Target, an HtaA domain-containing protein from Micrococcaceae: MRYLGALEDTQVELDGGASMLDVGAFNFPLAVDALDSPGSYAFRGTVQLTAHGGLLAVTLRDPQLDIQEDTATLSVDSGTGHPLVLCTLEGGAYEALGEDLVWSADKVCLTEAGVPTFGGQYQPGQALDPVLLRIPLS
Starting binder, an antibody Fv with heavy chain (HC) and light chain (LC) variable domains: VH: EVQLVESGGGLVQPGGSLRLSCAASGFTFSNNWMSWVRQAPGKGLEWVANISSSGSTTYYLDSLKGRFTISRDNAKNSLYLQMNSLRAEDTAVYYCARISQFKQGALYPWGQGTLVTVSS VL: DIQMTQSPSSLSASVGDRVTITCRASQGVYKFLAWYQQKPGKAPKLLLYAASNLQSGVPSRFSGSGSGTDFTLTISSLQPEDFATYYCQQNLYYPRTFGQGTKVEIK

Folding the sequences together gives this model.
């Protein structure tokens, strides 16, 4: 799974196996083997971003992707015991690409509940960068 | 209710062309990948083509590539199959189907099918 | 290309019988396998997806198992309406491929 969130003058803190890819995308490893599980994928790791001298503080913890009939949701641990649904994803399909199982969506939109996570810099329904599920087949 | 209805089948001579249509209702068509599958008389099912929700990505059975074109019009909730240079072995019932992401690519629902007969 | 081989190609059974149909993929497809039922003159109907998940509205006498290359569809107690042709399909690799079908007939 990837998210582009790095800003100029940003501090990035990575934990729990999360890593940063080129171009500012983030990678969260799967929490469990997902090849035998339909439609619900738990990831582990935390990405914390601070910018503007600490005025922007973003935490993305333990994402979960839930794929449903007409849509999919990406949620994060809110710290309250209730997952926060961060965005909706549309137009997804599974395919094998090389040695990976891939699920990707054409359209990723921030939910109203997800707006505070980015410090109010985005609007509800705003299109976000692509999200990609990648599971090694081997 | 989720529904797919094919049309455009008929009798055509070898070398001819035919365009199949599939009208979708009861779901958000523009969010879903779609498929064409065919079945020759008395034979099994054969996958023909898939198209992404936006229409930007397509996949074809190799033997049909270049002769068949899958397309869609999301404003009209319609899926199409343009079939050119038709041959007798293309005689089949053609089904449209929705590719379910939740069901790991399983096809649900299917249309009722439309018969294409290629014969002199 | 992934070849999907069903066994048997046909069978005869009586109402109440336990029926088992197998599907073998030429390469591993994990659980990306669906089962369809087709009656004469009708479109196929989804029975099972992801190898073992029952489609809504399908009777619980239908079940599926398997992963990788070897898959099984079981009808625990055959009913008159179950006489049909059954197809497996792999949904992981392109081209998408179906088994050749298994015709279940009344004895």
């Amino acid at each position: 799974m990837r998210y582009l969130g790095a800003l100029e003058d940003t501090q990035v803190e990575l934990d729990g196996g999360a890593s940063m890819l080129d171009v500012g995308a983030f990678n969260f490893p799967l929490a469990v083997d997902a090849l035998d599980s339909p439609g619900s994928y738990a990831f582990r790791g935390t990405v914390q971003l601070t910018a503007h001298g600490g005025l922007l503080a973003v935490t993305l913890r333990d994402p979960q992707l839930d794929i449903q009939e007409d849509t999919a949701t990406l949620s994060v641990d809110s710290g309250t015991g209730h997952p926060l649904v961060l965005c909706t994803l549309e137009g997804g399909a599974y395919e094998a690409l090389g040695e990976d199982l891939v699920w990707s969506a054409d359209k990723v939109c921030l939910t109203e509940a997800g707006v505070p996570t980015f410090g109010g810099q985005y609007q509800p329904g705003q299109a976000l960068d692509p999200v990609l599920l990648r599971i090694p087949l081997s | 209710e989720v529904q797919l209805v094919e049309s455009g089948g008929g009798l055509v001579q070898p070398g001819g062309s035919l365009r199949l249509s599939c009208a979708a209702s009861g779901f958000t068509f523009s969010n879903n990948w779609m498929s064409w599958v065919r079945q020759a008389p008395g034979k099994g099912l054969e996958w023909v083509a898939n198209i992404s929700s936006s229409g930007s990505t397509t996949y074809y059975l190799d033997s049909l590539k270049g002769r068949f074109t899958i397309s869609r019009d999301n404003a009209k909730n319609s899926l199409y199959l343009q079939m050119n240079s038709l041959r007798a072995e293309d005689t089949a019932v053609y089904y449209c189907a929705r590719i379910s992401q939740f069901k790991q690519g399983a096809l649900y629902p299917w249309g009722q099918g439309t018969l294409v007969t290629v014969s002199s | 290309d992934i070849q999907m081989t069903q066994s048997p190609s046909s069978l005869s059974a009586s109402v109440g019988d336990r029926v088992t149909i197998t599907c073998r993929a030429s390469q591993g497809v994990y659980k990306f396998l669906a089962w369809y039922q087709q009656k004469p003159g009708k479109a196929p109907k989804l029975l099972l997806y992801a190898a073992s998940n029952l489609q809504s509205g399908v009777p619980s006498r239908f079940s599926g198992s398997g992963s990788g290359t070897d898959f099984t569809l079981t009808i625990s107690s055959l009913q008159p309406e179950d006489f049909a042709t059954y197809y497996c399909q792999q949904n992981l690799y392109y081209p998408r491929t179906f088994g050749q079908g298994t015709k279940v007939e009344i004895k």

Structures and outcomes alike are computed here, not measured, so every statement about binding is a prediction. Binder residues carry the prefix HC or LC, all others are marked as the target's, and numbering simply counts along each chain.

The modelled site on the target combines strands and loops. Acidic side chains (E69, D70, E90, E95, D106) lie among nonpolar or aromatic ones (L35, P38, I67, A93, Y94, A96, L101, W103, L137), and several backbone groups are open to hydrogen bonding. In the starting model, HC Q101 in CDR-H3 reaches deep into this mixture: it packs on target I67 and G92, hydrogen-bonds to the backbone of target Q68, T71 and G92, and bonds to target W103. HC R98 and HC K103 form salt bridges with the acidic loop. HC N31 and LC L92 each pair backbone to backbone with the target, at G91 and A96. The starting design is the first template; each step below is compared with the template of its moment.

## Step 1: HC position 101

The swap is Q to L at position 101 of HC, in CDR-H3. The modelled interface deteriorates badly, and the template stays as it is. Glutamine's side chain holds the network of hydrogen bonds described above; with leucine, the prediction finds no placement reliable enough to read contacts from. A likely reason is that leucine is similar in size but cannot hydrogen-bond through its side chain.

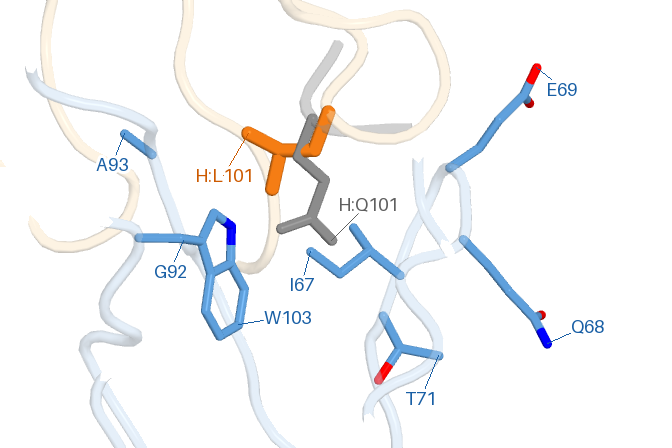
HC Q to L at position 101, old side chain gray and new one orange, with target residues I67, Q68, T71, G92 and W103 among those in blue. Here and below, any dashes link polar atoms that lie close in one sampled model; only those that persist from model to model count as bonds in the text.

## Step 2: HC position 59

Here Y becomes S at position 59 of HC, in CDR-H2. The modelled interaction is about as strong as before, so the template is kept. Tyrosine hydrogen-bonds to target E95, while serine makes no steady contact. Two neighbors now meet E95 instead: HC W33 packs on it and LC Y94 hydrogen-bonds to it. That may be why the loss costs so little.

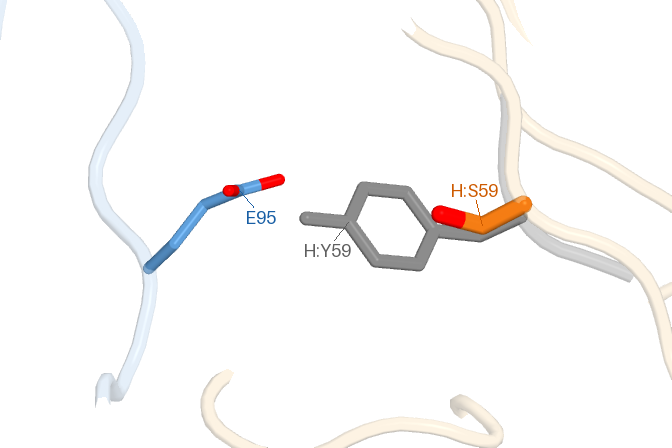
HC Y to S at position 59, beside target E95.

## Step 3: HC position 100

S gives way to G at position 100 of HC, next to Q101 in CDR-H3. The modelled interaction gets weaker, and the swap is dropped. Serine itself has only a marginal contact with target E69, and glycine has none. The larger change is next door, where HC Q101 loses its packing on target I67 and its bonds to the backbone of Q68 and T71. Glycine's extra flexibility may loosen the loop that positions Q101. A new hydrogen bond from HC N31 to target K107 does not make up for it.

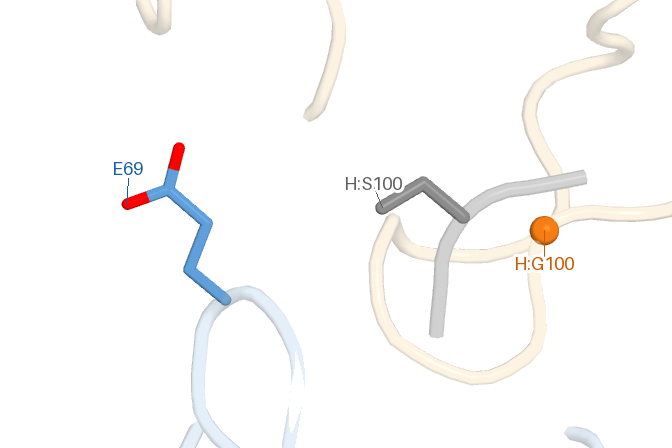
HC S to G at position 100, near target E69.

## Step 4: HC position 33

The swap is W to E at position 33 of HC, in CDR-H1. No real change follows in the modelled interface, and the template stands. Tryptophan packs on target A93 and hydrogen-bonds to the backbone of target G91. Glutamate keeps the packing but loses that bond, and the backbone pairing of HC N31 with G91 goes too. The backbone of HC T28 gains a bond to target D70. An acid looks a poor match for a site this acidic, yet the contacts do not explain why the prediction is indifferent.

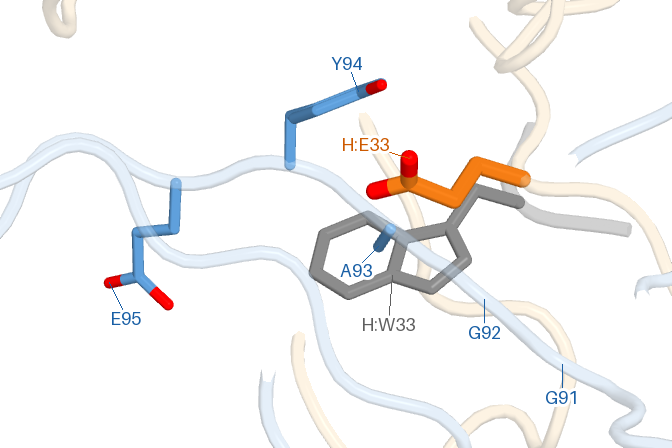
HC W to E at position 33, with target residues G91, A93 and E95 among those shown.

## Step 5: LC position 32

On LC, F is replaced by W at position 32, in CDR-L1. The modelled interface holds level, and the template is unchanged. Phenylalanine packs on target Y94 and L101; the larger tryptophan keeps both and adds target L35 and P38. Meanwhile the salt bridge between HC K103 and target E69 disappears. The extra nonpolar contact may be offset by that loss.

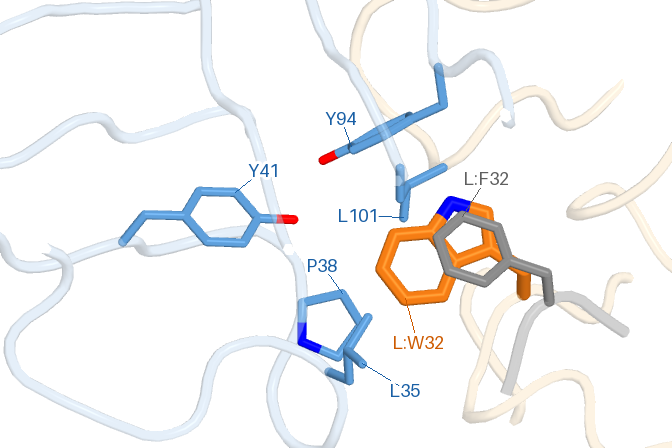
LC F to W at position 32, among target residues L35, P38, Y94 and L101.

## Step 6: LC position 30

The swap is Y to H at position 30 of LC, also in CDR-L1. The modelled interface improves, and histidine enters the template. Tyrosine packs on target L35 and L137 and hydrogen-bonds to the backbone of L137. Histidine keeps the bond and the packing on L137 but gives up L35. Elsewhere, LC L92 now packs on target L137 and HC R98 packs on target E69, while HC F102 loses its packing on E69. The smaller ring may leave room for LC L92 to reach L137, though the contacts alone do not settle it.

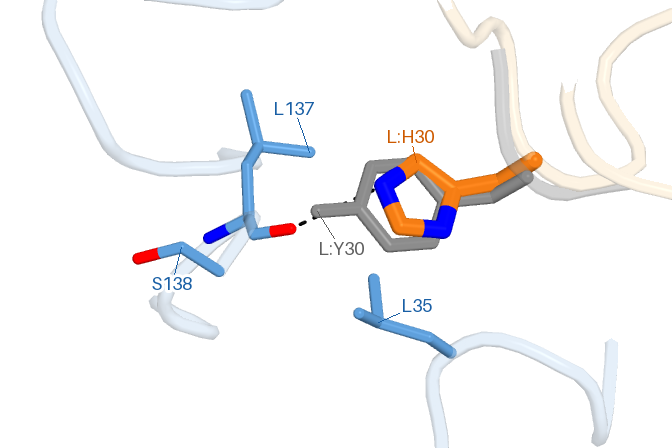
LC Y to H at position 30, with target L35 and L137.

## Step 7: HC position 28

T turns into S at position 28 of HC, at the edge of CDR-H1. The modelled interaction neither gains nor loses noticeably, and threonine stays in the template. Both residues only graze target D70. They differ by one methyl group, so a small effect is unsurprising. HC F102 regains its packing on target E69, with no visible benefit.

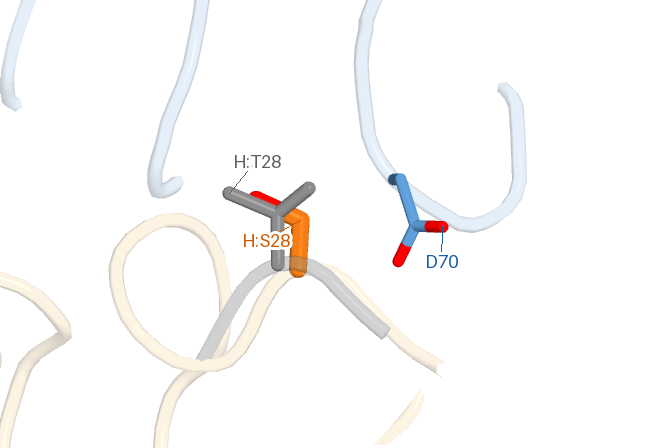
HC T to S at position 28, near target D70.

## Step 8: HC positions 53 and 102

Two swaps come together on HC: S to N at position 53, in CDR-H2, and F to Y at position 102, in CDR-H3. The modelled interface deteriorates, and neither is kept. Asparagine preserves serine's hydrogen bond to target D106 and adds packing on target G91. Tyrosine keeps phenylalanine's packing on target Q68 and adds E69. The losses lie elsewhere: HC N32 lets go of target D70, the backbone of HC S54 lets go of D106, and HC R98 no longer packs on E69. Which swap is responsible cannot be told.

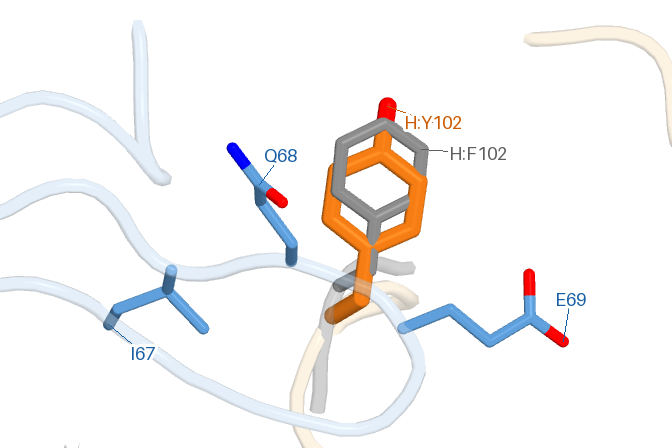
HC F to Y at position 102, one of the step's two swaps, with target I67, Q68 and E69.

## Step 9: HC positions 32 and 104

This step pairs N to H at position 32 of HC, in CDR-H1, with Q to R at position 104 of HC, in CDR-H3. The modelled interaction gets stronger, and both swaps join the template. Histidine keeps asparagine's hydrogen bond to target D70 and also packs on it. Glutamine at 104 only packs on target P38; arginine trades this for packing on target D36 and hydrogen bonds to the backbone of L35 and S37. A positive charge beside acidic D36 is a plausible help, but the two swaps are not separated. The backbone of HC S53 also gains a bond to target D106, while HC R98 loses its packing on E69.

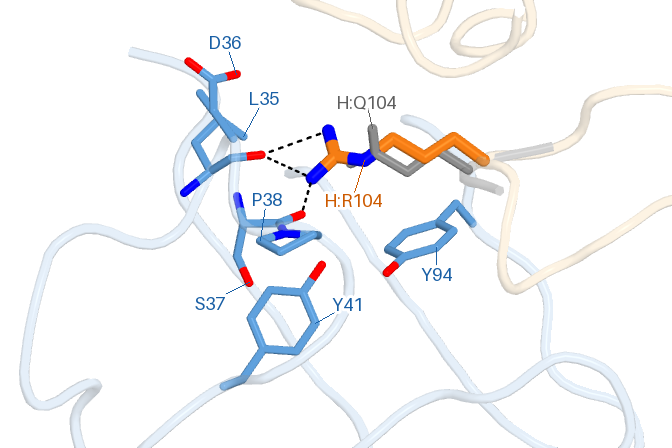
HC Q to R at position 104, one of the step's two swaps, with target L35, D36, S37 and P38 among those shown.

## Step 10: LC position 92

L is exchanged for N at position 92 of LC, in CDR-L3. The modelled interface deteriorates severely, and leucine remains. Leucine packs on target A96 and L137 and pairs backbone to backbone with A96. Asparagine keeps only marginal contacts there, and the pairing is gone. A polar side chain probably suits this nonpolar patch poorly. Contacts of HC N31 and HC H32 with target D70 are lost as well.

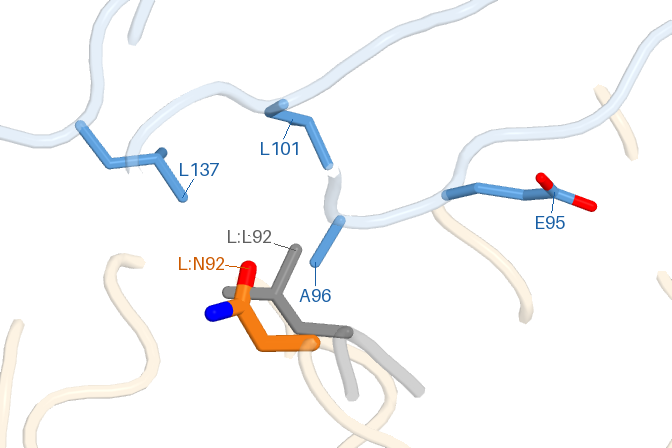
LC L to N at position 92, with target A96, L101 and L137 among those shown.

## Step 11: HC position 53

The swap is S to R at position 53 of HC, in CDR-H2. The modelled interaction becomes far weaker, and the template keeps serine. Serine bonds to target D106 through both its side chain and its backbone. With arginine, no trustworthy arrangement of the complex emerges. Charge alone might favor arginine beside an aspartate, so its bulk is the likelier problem.

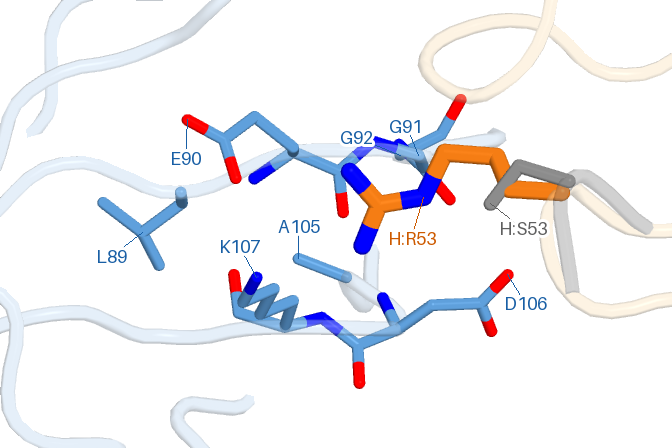
HC S to R at position 53, laid onto the earlier design's pose, near target G91, D106 and K107.

## Step 12: HC position 54 and LC position 92

Two swaps arrive together: S to V at position 54 of HC, in CDR-H2, and L to S at position 92 of LC. The modelled interface deteriorates, and the template is retained. Valine keeps the backbone hydrogen bond to target D106 and packs on it. Serine at LC 92 loses the pairing with target A96 and the packing on A96 and L137. HC R104 gains a bond to target Y41 and packing on P38, without rescuing the result. The light-chain swap is the likelier culprit, since asparagine there also fails to hold these contacts, but this step does not isolate it.

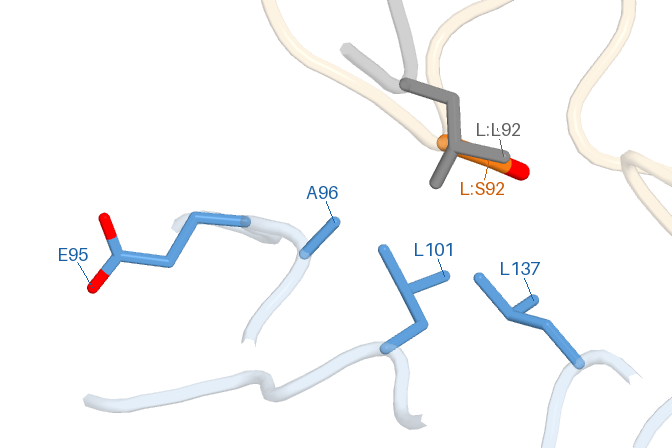
LC L to S at position 92, one of the step's two swaps, with target A96, L101 and L137 among those shown.

## Step 13: HC positions 53 and 102

S to R at position 53 of HC is combined with F to L at position 102 of HC. The modelled interaction is much weaker, and both swaps are set aside. Once more the prediction offers no dependable pose. Arginine at 53 gives the same result alone, so nothing can be concluded about leucine at 102.

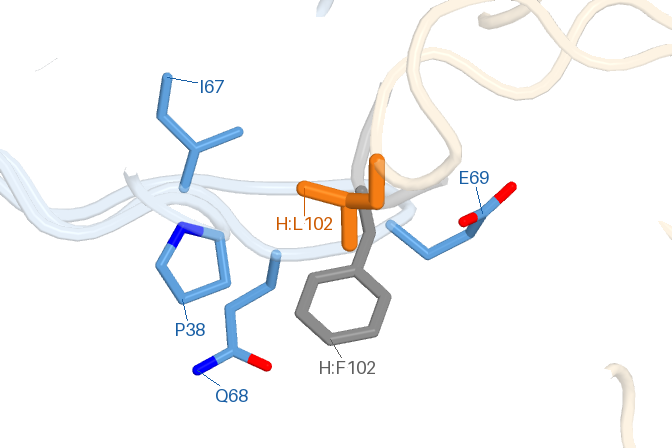
HC F to L at position 102, one of the step's two swaps, with target P38, I67, Q68 and E69.

## Step 14: HC positions 53 and 104

The swaps are S to Y at position 53 and R to L at position 104, both on HC. The modelled interface gets worse, and the template does not move. Tyrosine keeps a hydrogen bond to target D106 and packs on G91 and K107, but the backbone bonds of HC S53 and HC S54 to D106 vanish. Leucine packs on target P38 and Y94, giving up arginine's contacts with L35, D36 and S37. Leucine has no charge to offer D36, which may contribute; the share of each swap stays unknown.

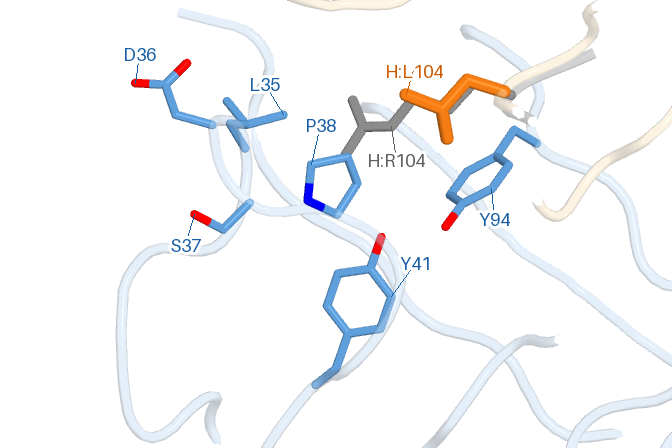
HC R to L at position 104, one of the step's two swaps, with target L35, D36, P38 and Y94 among those shown.

## Step 15: HC position 33 and LC position 92

W to Y at position 33 of HC comes with L to W at position 92 of LC. The modelled interface deteriorates sharply, and neither swap is adopted. Tyrosine still packs on target A93 but loses the bond to the backbone of G91. Tryptophan packs on target A96, L101 and L137, yet the backbone pairing with A96 is lost. Its size may disturb the fit that leucine allows, although the step cannot apportion blame.

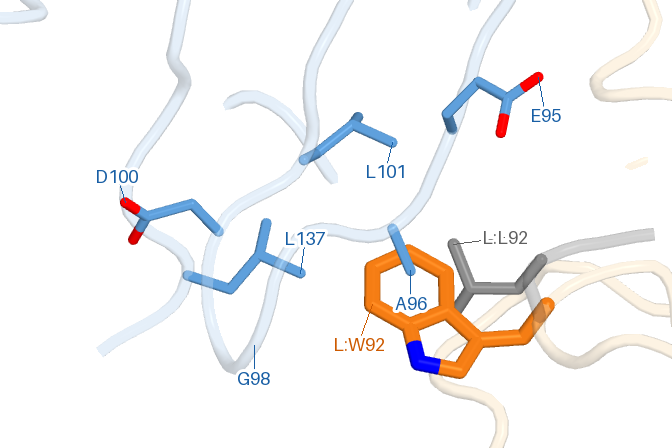
LC L to W at position 92, one of the step's two swaps, with target A96, L101 and L137 among those shown.

## Step 16: HC positions 52 and 102

On HC, S becomes Y at position 52, in CDR-H2, and F becomes L at position 102. The modelled interaction weakens greatly, and the template is left alone. Tyrosine turns serine's marginal contact with target D106 into a hydrogen bond to E95. Leucine packs on target Q68 and E69 just as phenylalanine does. Around them, HC N31 loses its pairing with target G91, the backbone of HC S53 its bond to D106, and HC S100 its bond to E69. The bulk of tyrosine at 52 is one possible cause, but the swaps are not separated.

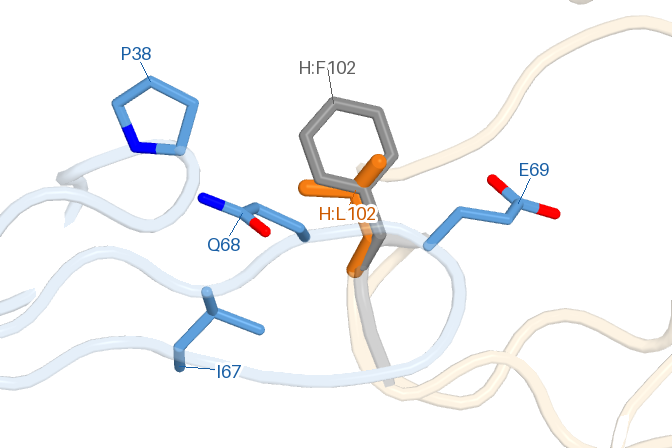
HC F to L at position 102, one of the step's two swaps, with target P38, I67, Q68 and E69.

## Step 17: HC position 101

Q to L at position 101 of HC returns, now on the improved template. The modelled interface deteriorates again, and glutamine stays. This time the contacts can be read: leucine packs on target I67, A93, Y94 and W103, but every hydrogen bond of glutamine is gone. HC W33 also loses its bond to the backbone of target G91. Added nonpolar packing apparently does not repay the lost polar contacts.

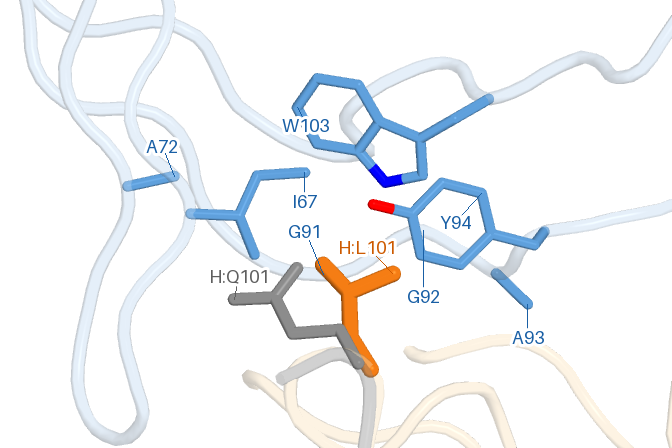
HC Q to L at position 101, with target I67, A93, Y94 and W103 among those shown.

## The resulting design

The best design carries three swaps: Y to H at LC 30, N to H at HC 32 and Q to R at HC 104. Its modelled interface is far better than the starting one, though the predicted pose is only moderately confident.

Final binder: VH: EVQLVESGGGLVQPGGSLRLSCAASGFTFSNHWMSWVRQAPGKGLEWVANISSSGSTTYYLDSLKGRFTISRDNAKNSLYLQMNSLRAEDTAVYYCARISQFKRGALYPWGQGTLVTVSS VL: DIQMTQSPSSLSASVGDRVTITCRASQGVHKFLAWYQQKPGKAPKLLLYAASNLQSGVPSRFSGSGSGTDFTLTISSLQPEDFATYYCQQNLYYPRTFGQGTKVEIK

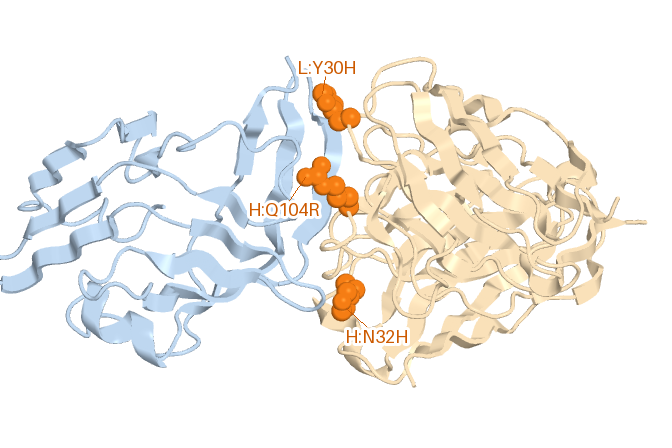
The whole final complex, target pale blue and binder pale orange, with the side chains that differ from the start as orange spheres.

## What this target wants from a binder

The predictions favor a polar side chain at the center of CDR-H3. Glutamine at HC 101 combines packing with several hydrogen bonds, and leucine fails there in both templates. Its neighbor HC 100 is better as serine than as glycine.

LC 92 calls for a medium-sized nonpolar residue that packs on target A96 and L137 while its backbone pairs with A96. Asparagine alone is much worse there; serine and tryptophan also accompany losses, each alongside another swap.

At HC 53, the small serine beside target D106 is favored. Arginine alone is much worse, and asparagine and tyrosine appear only in weaker pairs, so bulk is best avoided.

Histidine at LC 30 is supported by a step of its own. Histidine at HC 32 and arginine at HC 104, near target D70 and D36, are supported only as a pair. Basic residues facing the target's acidic loops are a reasonable idea, but HC 53 shows that an acidic neighbor does not make every position suitable for arginine.

Other positions look more forgiving: serine at HC 59, glutamate at HC 33, tryptophan at LC 32 and serine at HC 28 each leave the prediction about level. At HC 102 the evidence is unclear, because every swap there comes with another.